Q: The target is an archaeal ArnR1-like winged helix-turn-helix domain-containing protein.

Target sequence: MSDIGIVLSNPLRAKIFKAICEGEDPENVAKRARIPTLLLKREIDFLIEKGIIELSDNRYVPTEKGRKIYESIEW

Starting nanobody, numbered sequentially: QVQLVESGGGLVRTGGSLRLSCAASGSIYRRYIFKWYRQAPGLQREWIATIILKDIIEYASSVEGRFTGSRENEETVYLYLNNLEPEDTAVYYCEVIIIRDLDQYWGQGTQVTVSS

Folding the sequences together gives this model.
Amino acid sequence: MSDIGIVLSNPLRAKIFKAICEGEDPENVAKRARIPTLLLKREIDFLIEKGIIELSDNRYVPTEKGRKIYESIEW
Amino acid sequence: QVQLVESGGGLVRTGGSLRLSCAASGSIYRRYIFKWYRQAPGLQREWIATIILKDIIEYASSVEGRFTGSRENEETVYLYLNNLEPEDTAVYYCEVIIIRDLDQYWGQGTQVTVSS
């Protein structure tokens, strides 16, 4: 599966990823979308495992790979 | 508000083929992810395929090799159902996700019936 496909195939994952790339706290997105905390954590862990985001200074930020994915998606 | 029109269902014999279509309209952004599902009587809705880009298409293992998705353009996708069996009898649904805001919309479904 392509990197774009990994992100876009799950609308929840796409929302979380988009928020992180745009500098928003993903917990705020989870509140707005009524996403359970456990599901949010699972999707964040998945994105870290795929090398798409990382934890830096207690914030989730996109990796270089993540930035390329974000820029490839014409939002 | 997105409008979805599914079509192409019908009655076919075992071994037959059908082409389903899903056309989306109503969003000014017009860039969509399409997903196909089916629901057989008495069963839960089952994911079948996701069409993200022309060349990024995913299939459930239950239909891989028999069903083929394609994207005609930004607003229209097809699902080719080949080598149909009675177990493929279901209402087939299209879901669309607008890439810009990730809002999700469902079609009304199209009936596929496969006779012995």
């Amino acid at each position: 599966m392509s990197d774009i496909g990994i992100v876009l195939s799950n609308p929840l994952r796409a929302k979380i990823f988009k928020a992180i790339c745009e500098g928003e706290d993903p917990e705020n997105v989870a509140k707005r979308a009524r996403i359970p905390t456990l599901l949010l954590k699972r999707e964040i862990d998945f994105l870290i495992e795929k090398g798409i985001i990382e934890l830096s200074d207690n914030r989730y930020v996109p990796t270089e790979k993540g930035r390329k994915i974000y820029e490839s998606i014409e939002w | 508000q997105v409008q979805l029109v599914e079509s192409g269902g019908g009655l076919v014999r075992t071994g037959g083929s059908l082409r389903l279509s899903c056309a989306a309209s109503g969003s000014i952004y017009r860039r969509y992810i399409f997903k196909w599902y089916r629901q057989a009587p008495g069963l839960q809705r089952e994911w079948i395929a996701t069409i993200i880009l022309k060349d990024i298409i995913e299939y459930a293992s239950s239909v891989e090799g028999r069903f083929t998705g394609s994207r005609e353009n930004e607003e229209t996708v097809y699902l080719y159902l080949n080598n149909l069996e009675p177990e493929d009898t279901a209402v087939y649904y299209c879901e669309v996700i607008i890439i810009r805001d990730l809002d999700q919309y469902w079609g009304q479904g199209t009936q596929v019936t496969v006779s012995s």

A: All structures and binding outcomes here are computed, with no affinity measurements behind them.

Q: What does R31G+I56S+E58N do to the nanobody?

A: It is predicted to diminish binding. In CDR1, R31 forms a salt bridge with target E74 and hydrogen-bonds to the backbone of target E74 and W75, which glycine has no side chain to reach. In CDR2, I56 grazes target S2 and E58 rests against target M1. The mutant cannot be placed reliably, so its contacts are unknown.

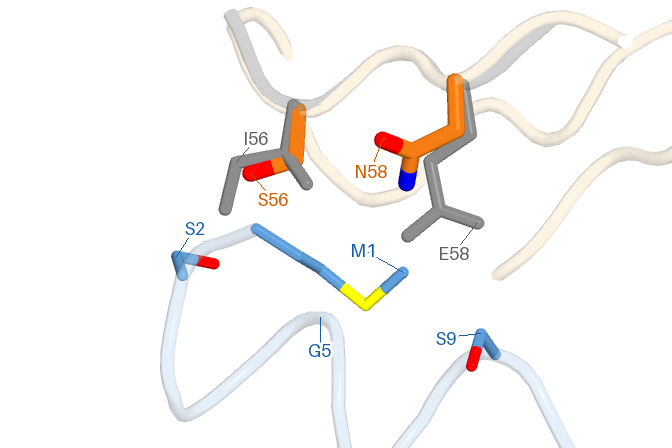
E58N+I56S overlaid on the parent pose near target M1, S2, G5 and S9, with old side chains gray, new ones orange and target residues blue. The close-ups each come from a single predicted structure, whose polar contacts are dashed; the discussion ignores those that don't recur across predictions.

Q: How about I52S+R100F?

A: This mutant ranks lower. CDR2's I52 covers target G5, and CDR3's R100 leans on target W75. No dependable pose emerges, but serine may be too small and polar to cover the helix surface that glycine leaves open.

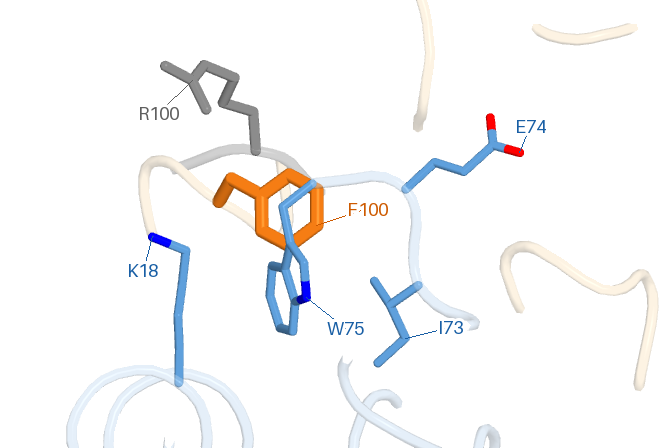
R100F overlaid on the parent pose near target K18, E74 and W75.

Q: And R31Y+R100Y+L102K?

A: Predicted affinity is lower. Tyrosine cannot keep the salt bridge to target E74, and lysine puts a positive charge where CDR3's L102 nestles among target A14, K15 and W75. Either could hurt, though the mutant's placement is uncertain.

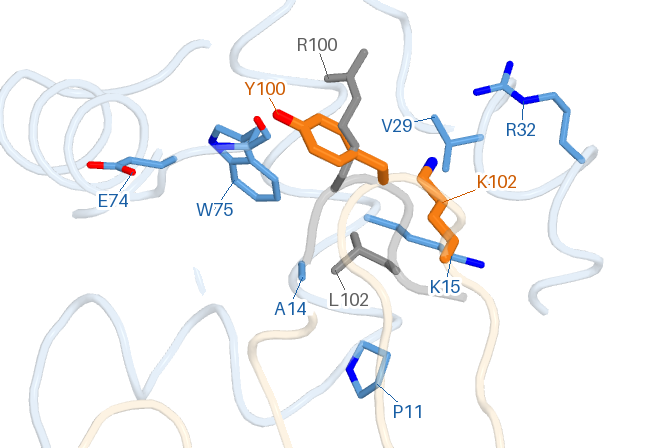
R100Y+L102K overlaid on the parent pose near target A14, K15 and W75.

Q: What happens with R31S+I33S+K35R+Q104N?

A: The calculation disfavors it and finds no clear pose. In CDR1, I33 meets target L8 and K35 hydrogen-bonds to the backbone of target S9, while CDR3's Q104 lies against target P11. The serines probably sacrifice both the salt bridge and nonpolar packing.

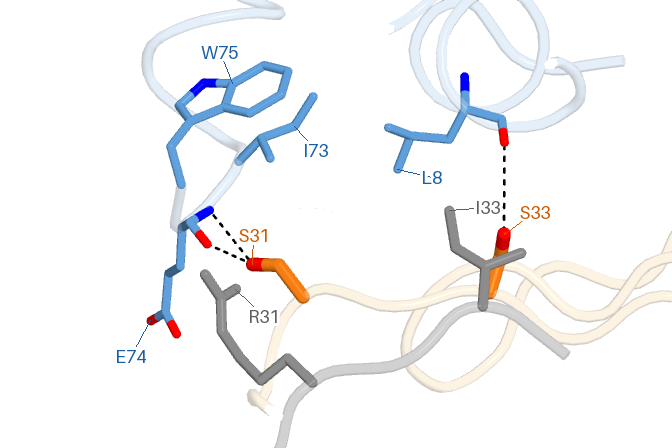
R31S+I33S with target L8, I73, E74 and W75.

Q: Where does R31N+I56L+E58I+Q104S rank?

A: Lower than the parent sequence, and without a trustworthy pose. Neutral asparagine gives up the charge pairing with target E74, but the side chains facing target S2, M1 and P11 change too, so the cause is not isolated.

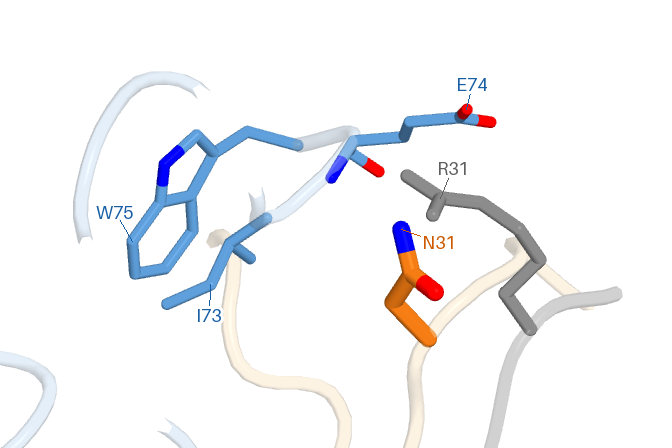
R31N overlaid on the parent pose near target I73, E74 and W75.

Q: What about I52K+I56N, both in CDR2?

A: This is expected to be a weaker binder. Nonpolar side chains beside target G5 and S2 become charged or polar. Burying lysine against the helix could be costly, although no reliable structure shows this.

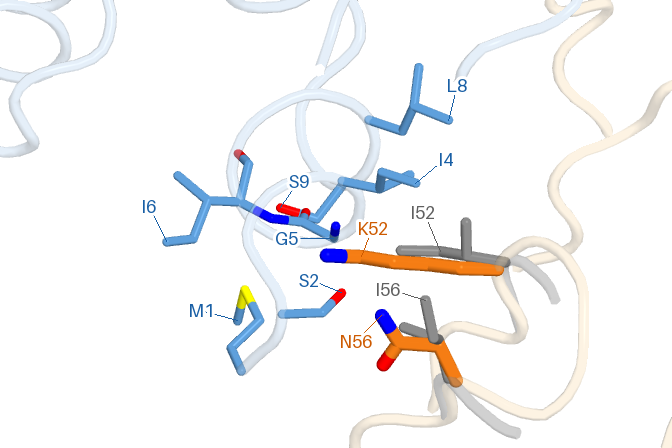
I52K+I56N overlaid on the parent pose near target S2, G5 and L8.

Q: How does I33V+I56Q+R100E+Q104L fare?

A: It ranks lower. The changes trim the side chain at target L8, reverse a charge beside target W75, and alter polarity near target S2 and P11. With the pose unresolved, contacts cannot say which matters.

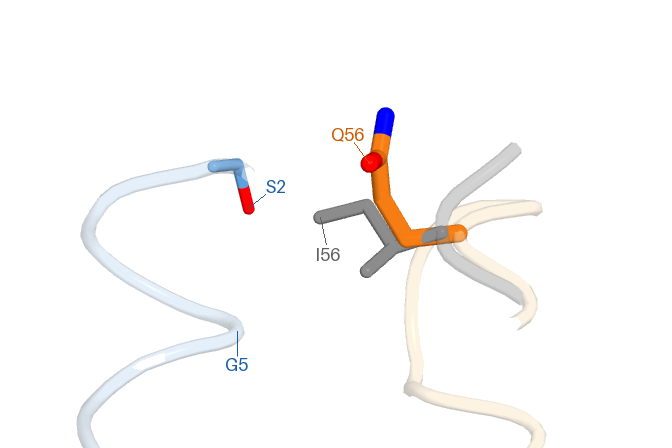
I56Q overlaid on the parent pose near target S2 and G5.

Q: And R31K+I33V+D101N+L102F?

A: Predicted affinity is about the same, so the parent sequence stays. K31 keeps the salt bridge to target E74 without arginine's backbone hydrogen bonds. V33 only brushes target L8, and N101 loses a faint contact with target K15. The larger F102 retains leucine's partners and also reaches target K18, so gains and losses may cancel.

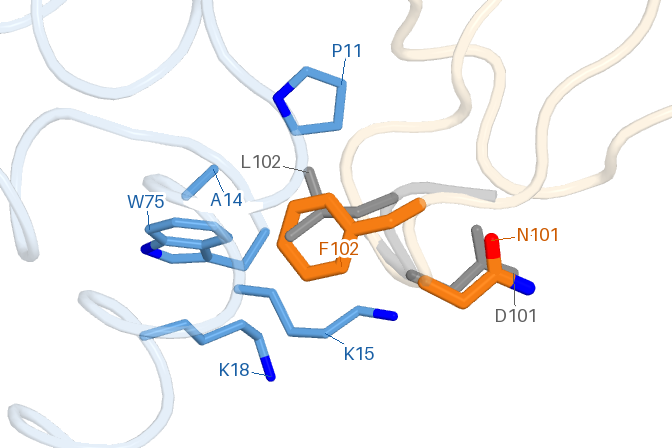
L102F+D101N with target A14, K15, K18 and W75.

Q: What does K35M+I52N do?

A: It is predicted to diminish binding, and its placement is unclear. Methionine cannot donate lysine's hydrogen bond to the backbone of target S9, and asparagine may be too polar for the surface at target G5.

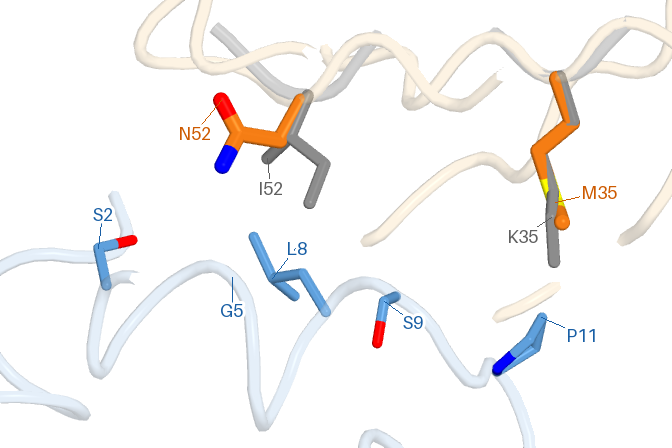
I52N+K35M overlaid on the parent pose near target G5 and S9.

Q: How about E58F+I98D+I99L+R100P?

A: The calculation disfavors this mutant. In the parent sequence, E58 touches target M1, I99 and R100 meet target W75, and I98 has no lasting partner. Aspartate and proline might distort CDR3, but there is no firm pose to check.

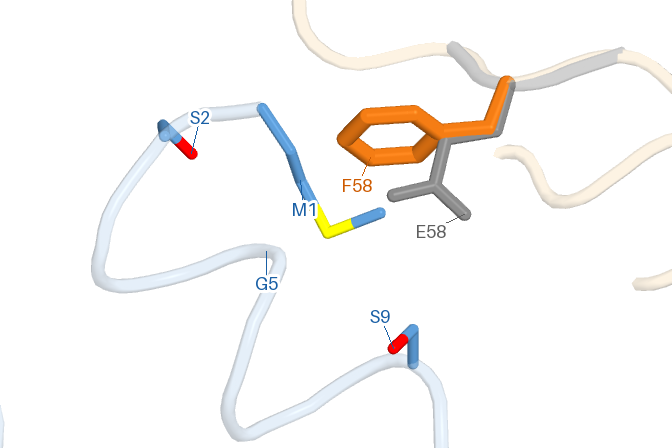
E58F overlaid on the parent pose near target M1 and S2.

Q: What happens with R31K+I33V+I52L+Q104V?

A: It is predicted to boost binding and becomes the parent sequence. K31 keeps the salt bridge to target E74, while V33, L52 and V104 sit against target L8, G5 and P11, respectively. R31's hydrogen bonds to the target backbone disappear, as does R100's contact with target W75. A better nonpolar fit, such as valine against the proline ring, may outweigh those losses, but no single change can take the credit.

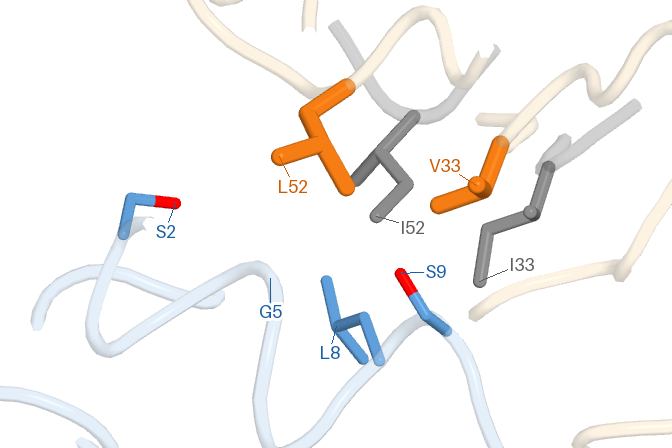
I52L+I33V with target S2, G5, L8 and S9.

Q: And T50V+L53P, in CDR2?

A: Predicted affinity is far higher, and both changes carry forward. V50 gains a light touch on target S9, and P53 lies against target L8 as leucine did. These contacts hardly explain so large a gain. Proline restricts the backbone and may hold the loop in a suitable shape.

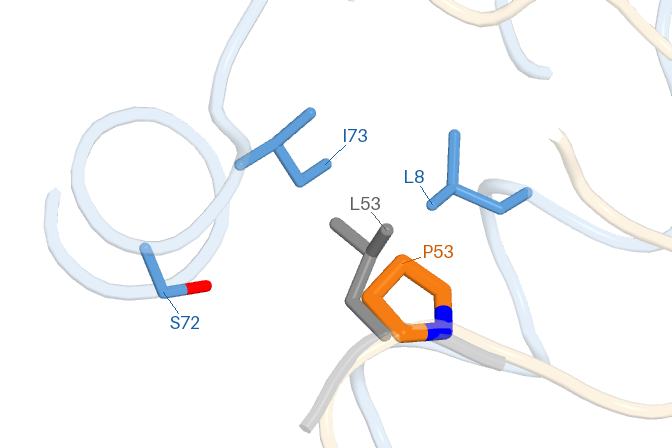
L53P with target L8, S72 and I73.

Q: Where does V50T+I98V+D101H rank?

A: Higher, making it the new parent sequence. The restored T50 still grazes target S9. In CDR3, V98 has no stable partner, and H101 skims target K15 as aspartate did, so contacts leave the gain unexplained. Since V50 can be given up here, P53 is the likelier source of the previous jump.

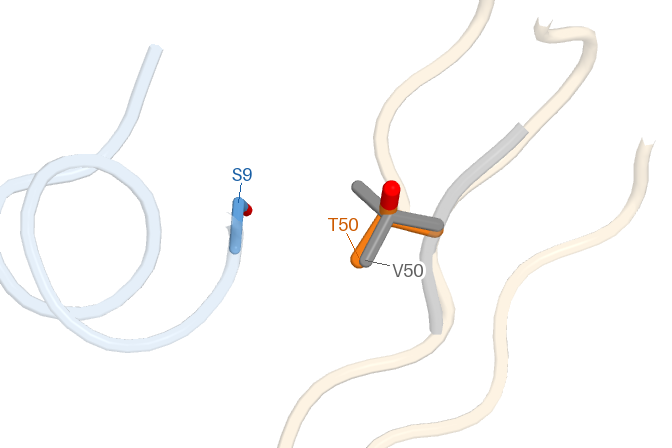
V50T with target S9.

Q: What about K54N+I56R+I97H+D103P?

A: This is expected to be a far weaker binder, with no credible pose. In the parent sequence, CDR2's K54 hydrogen-bonds to the backbone of target S72, and CDR3's I97 presses on target P11. I56 brushes target S2 and I4, and D103 target K15. Asparagine may be too short for that bond, histidine too polar for that packing, and proline may bend CDR3.

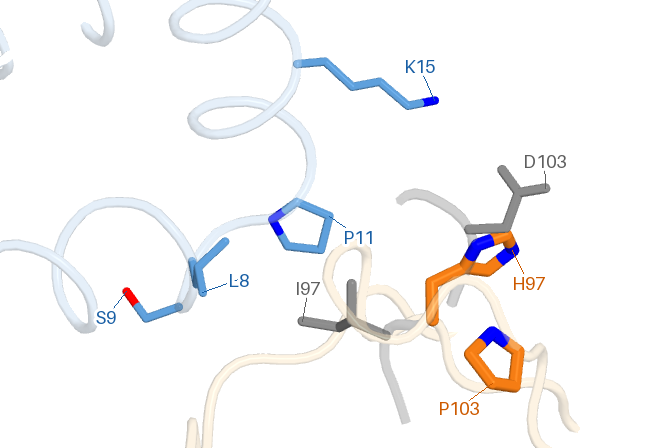
I97H+D103P with target L8, S9, P11 and K15.

Q: How does L52M+L102I fare?

A: It ranks far lower. M52 still covers target G5, and I102 keeps target A14 and K15 but trades target W75 for P11. The binder's P53 also loses its packing against target L8. Both changes preserve nonpolar character, which suggests that shape matters at one or both sites.

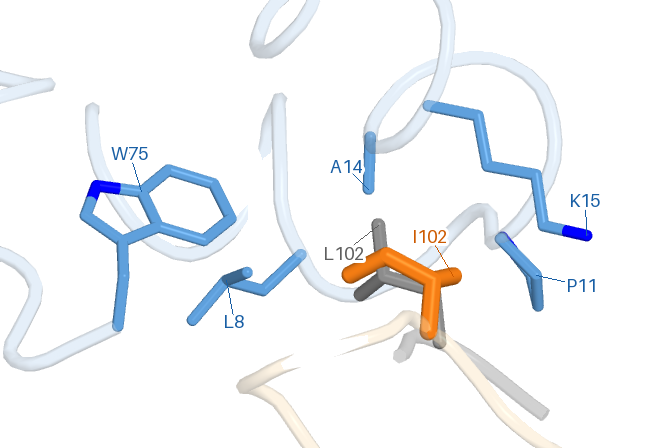
L102I with target P11, A14, K15 and W75.

Q: And T50D+E58K+I99T?

A: The calculation strongly disfavors it and gives no reliable placement. In the parent sequence, E58 rests on target M1 and hydrogen-bonds to both the backbone and side chain of target S2. Lysine cannot accept hydrogen bonds as glutamate does. Threonine also offers target W75 less nonpolar surface, and aspartate brings charge near target S9, so each could contribute.

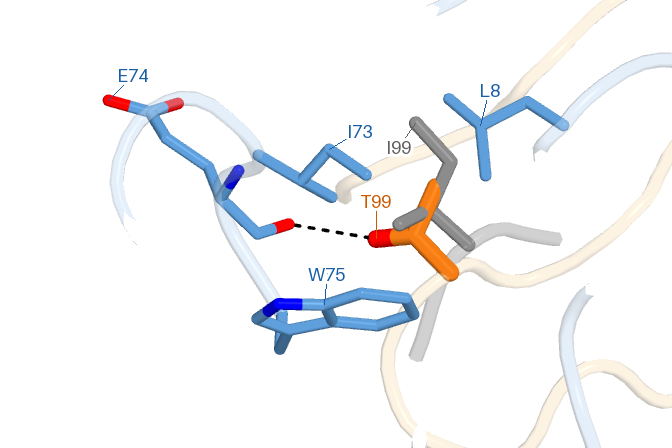
I99T with target L8, I73, E74 and W75.

Q: Which design ranks highest overall?

A: The one carrying R31K+I33V+I52L+L53P+I98V+D101H+Q104V. Its predicted affinity is far higher than the starting nanobody's, and its interface is modelled with confidence.

Its sequence is: QVQLVESGGGLVRTGGSLRLSCAASGSIYRKYVFKWYRQAPGLQREWIATILPKDIIEYASSVEGRFTGSRENEETVYLYLNNLEPEDTAVYYCEVIVIRHLDVYWGQGTQVTVSS

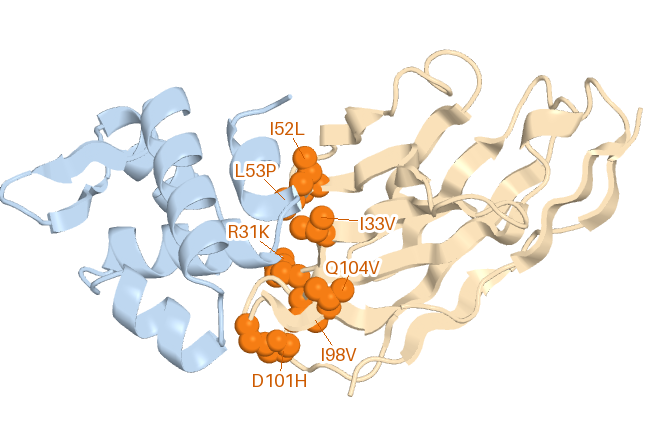
The final complex, with the target pale blue, the binder pale orange and side chains that differ from the start as orange spheres.

Q: What does this target want from a binder?

A: The predictions favor well-fitted nonpolar side chains: L52 on target G5, V33 and P53 on target L8, I97 and V104 on target P11, and I99 and L102 on target W75, with L102 also meeting target A14 and K15. Polar contacts complete the interface: a positive residue at 31 for target E74, K35 and K54 for the backbone of target S9 and S72, and E58 for target S2.

They disfavor mutants that remove those charges, put polar residues at 52, 97 or 99, or pull 102 away from target W75. Because the changes always come in groups, each single-position preference remains an inference.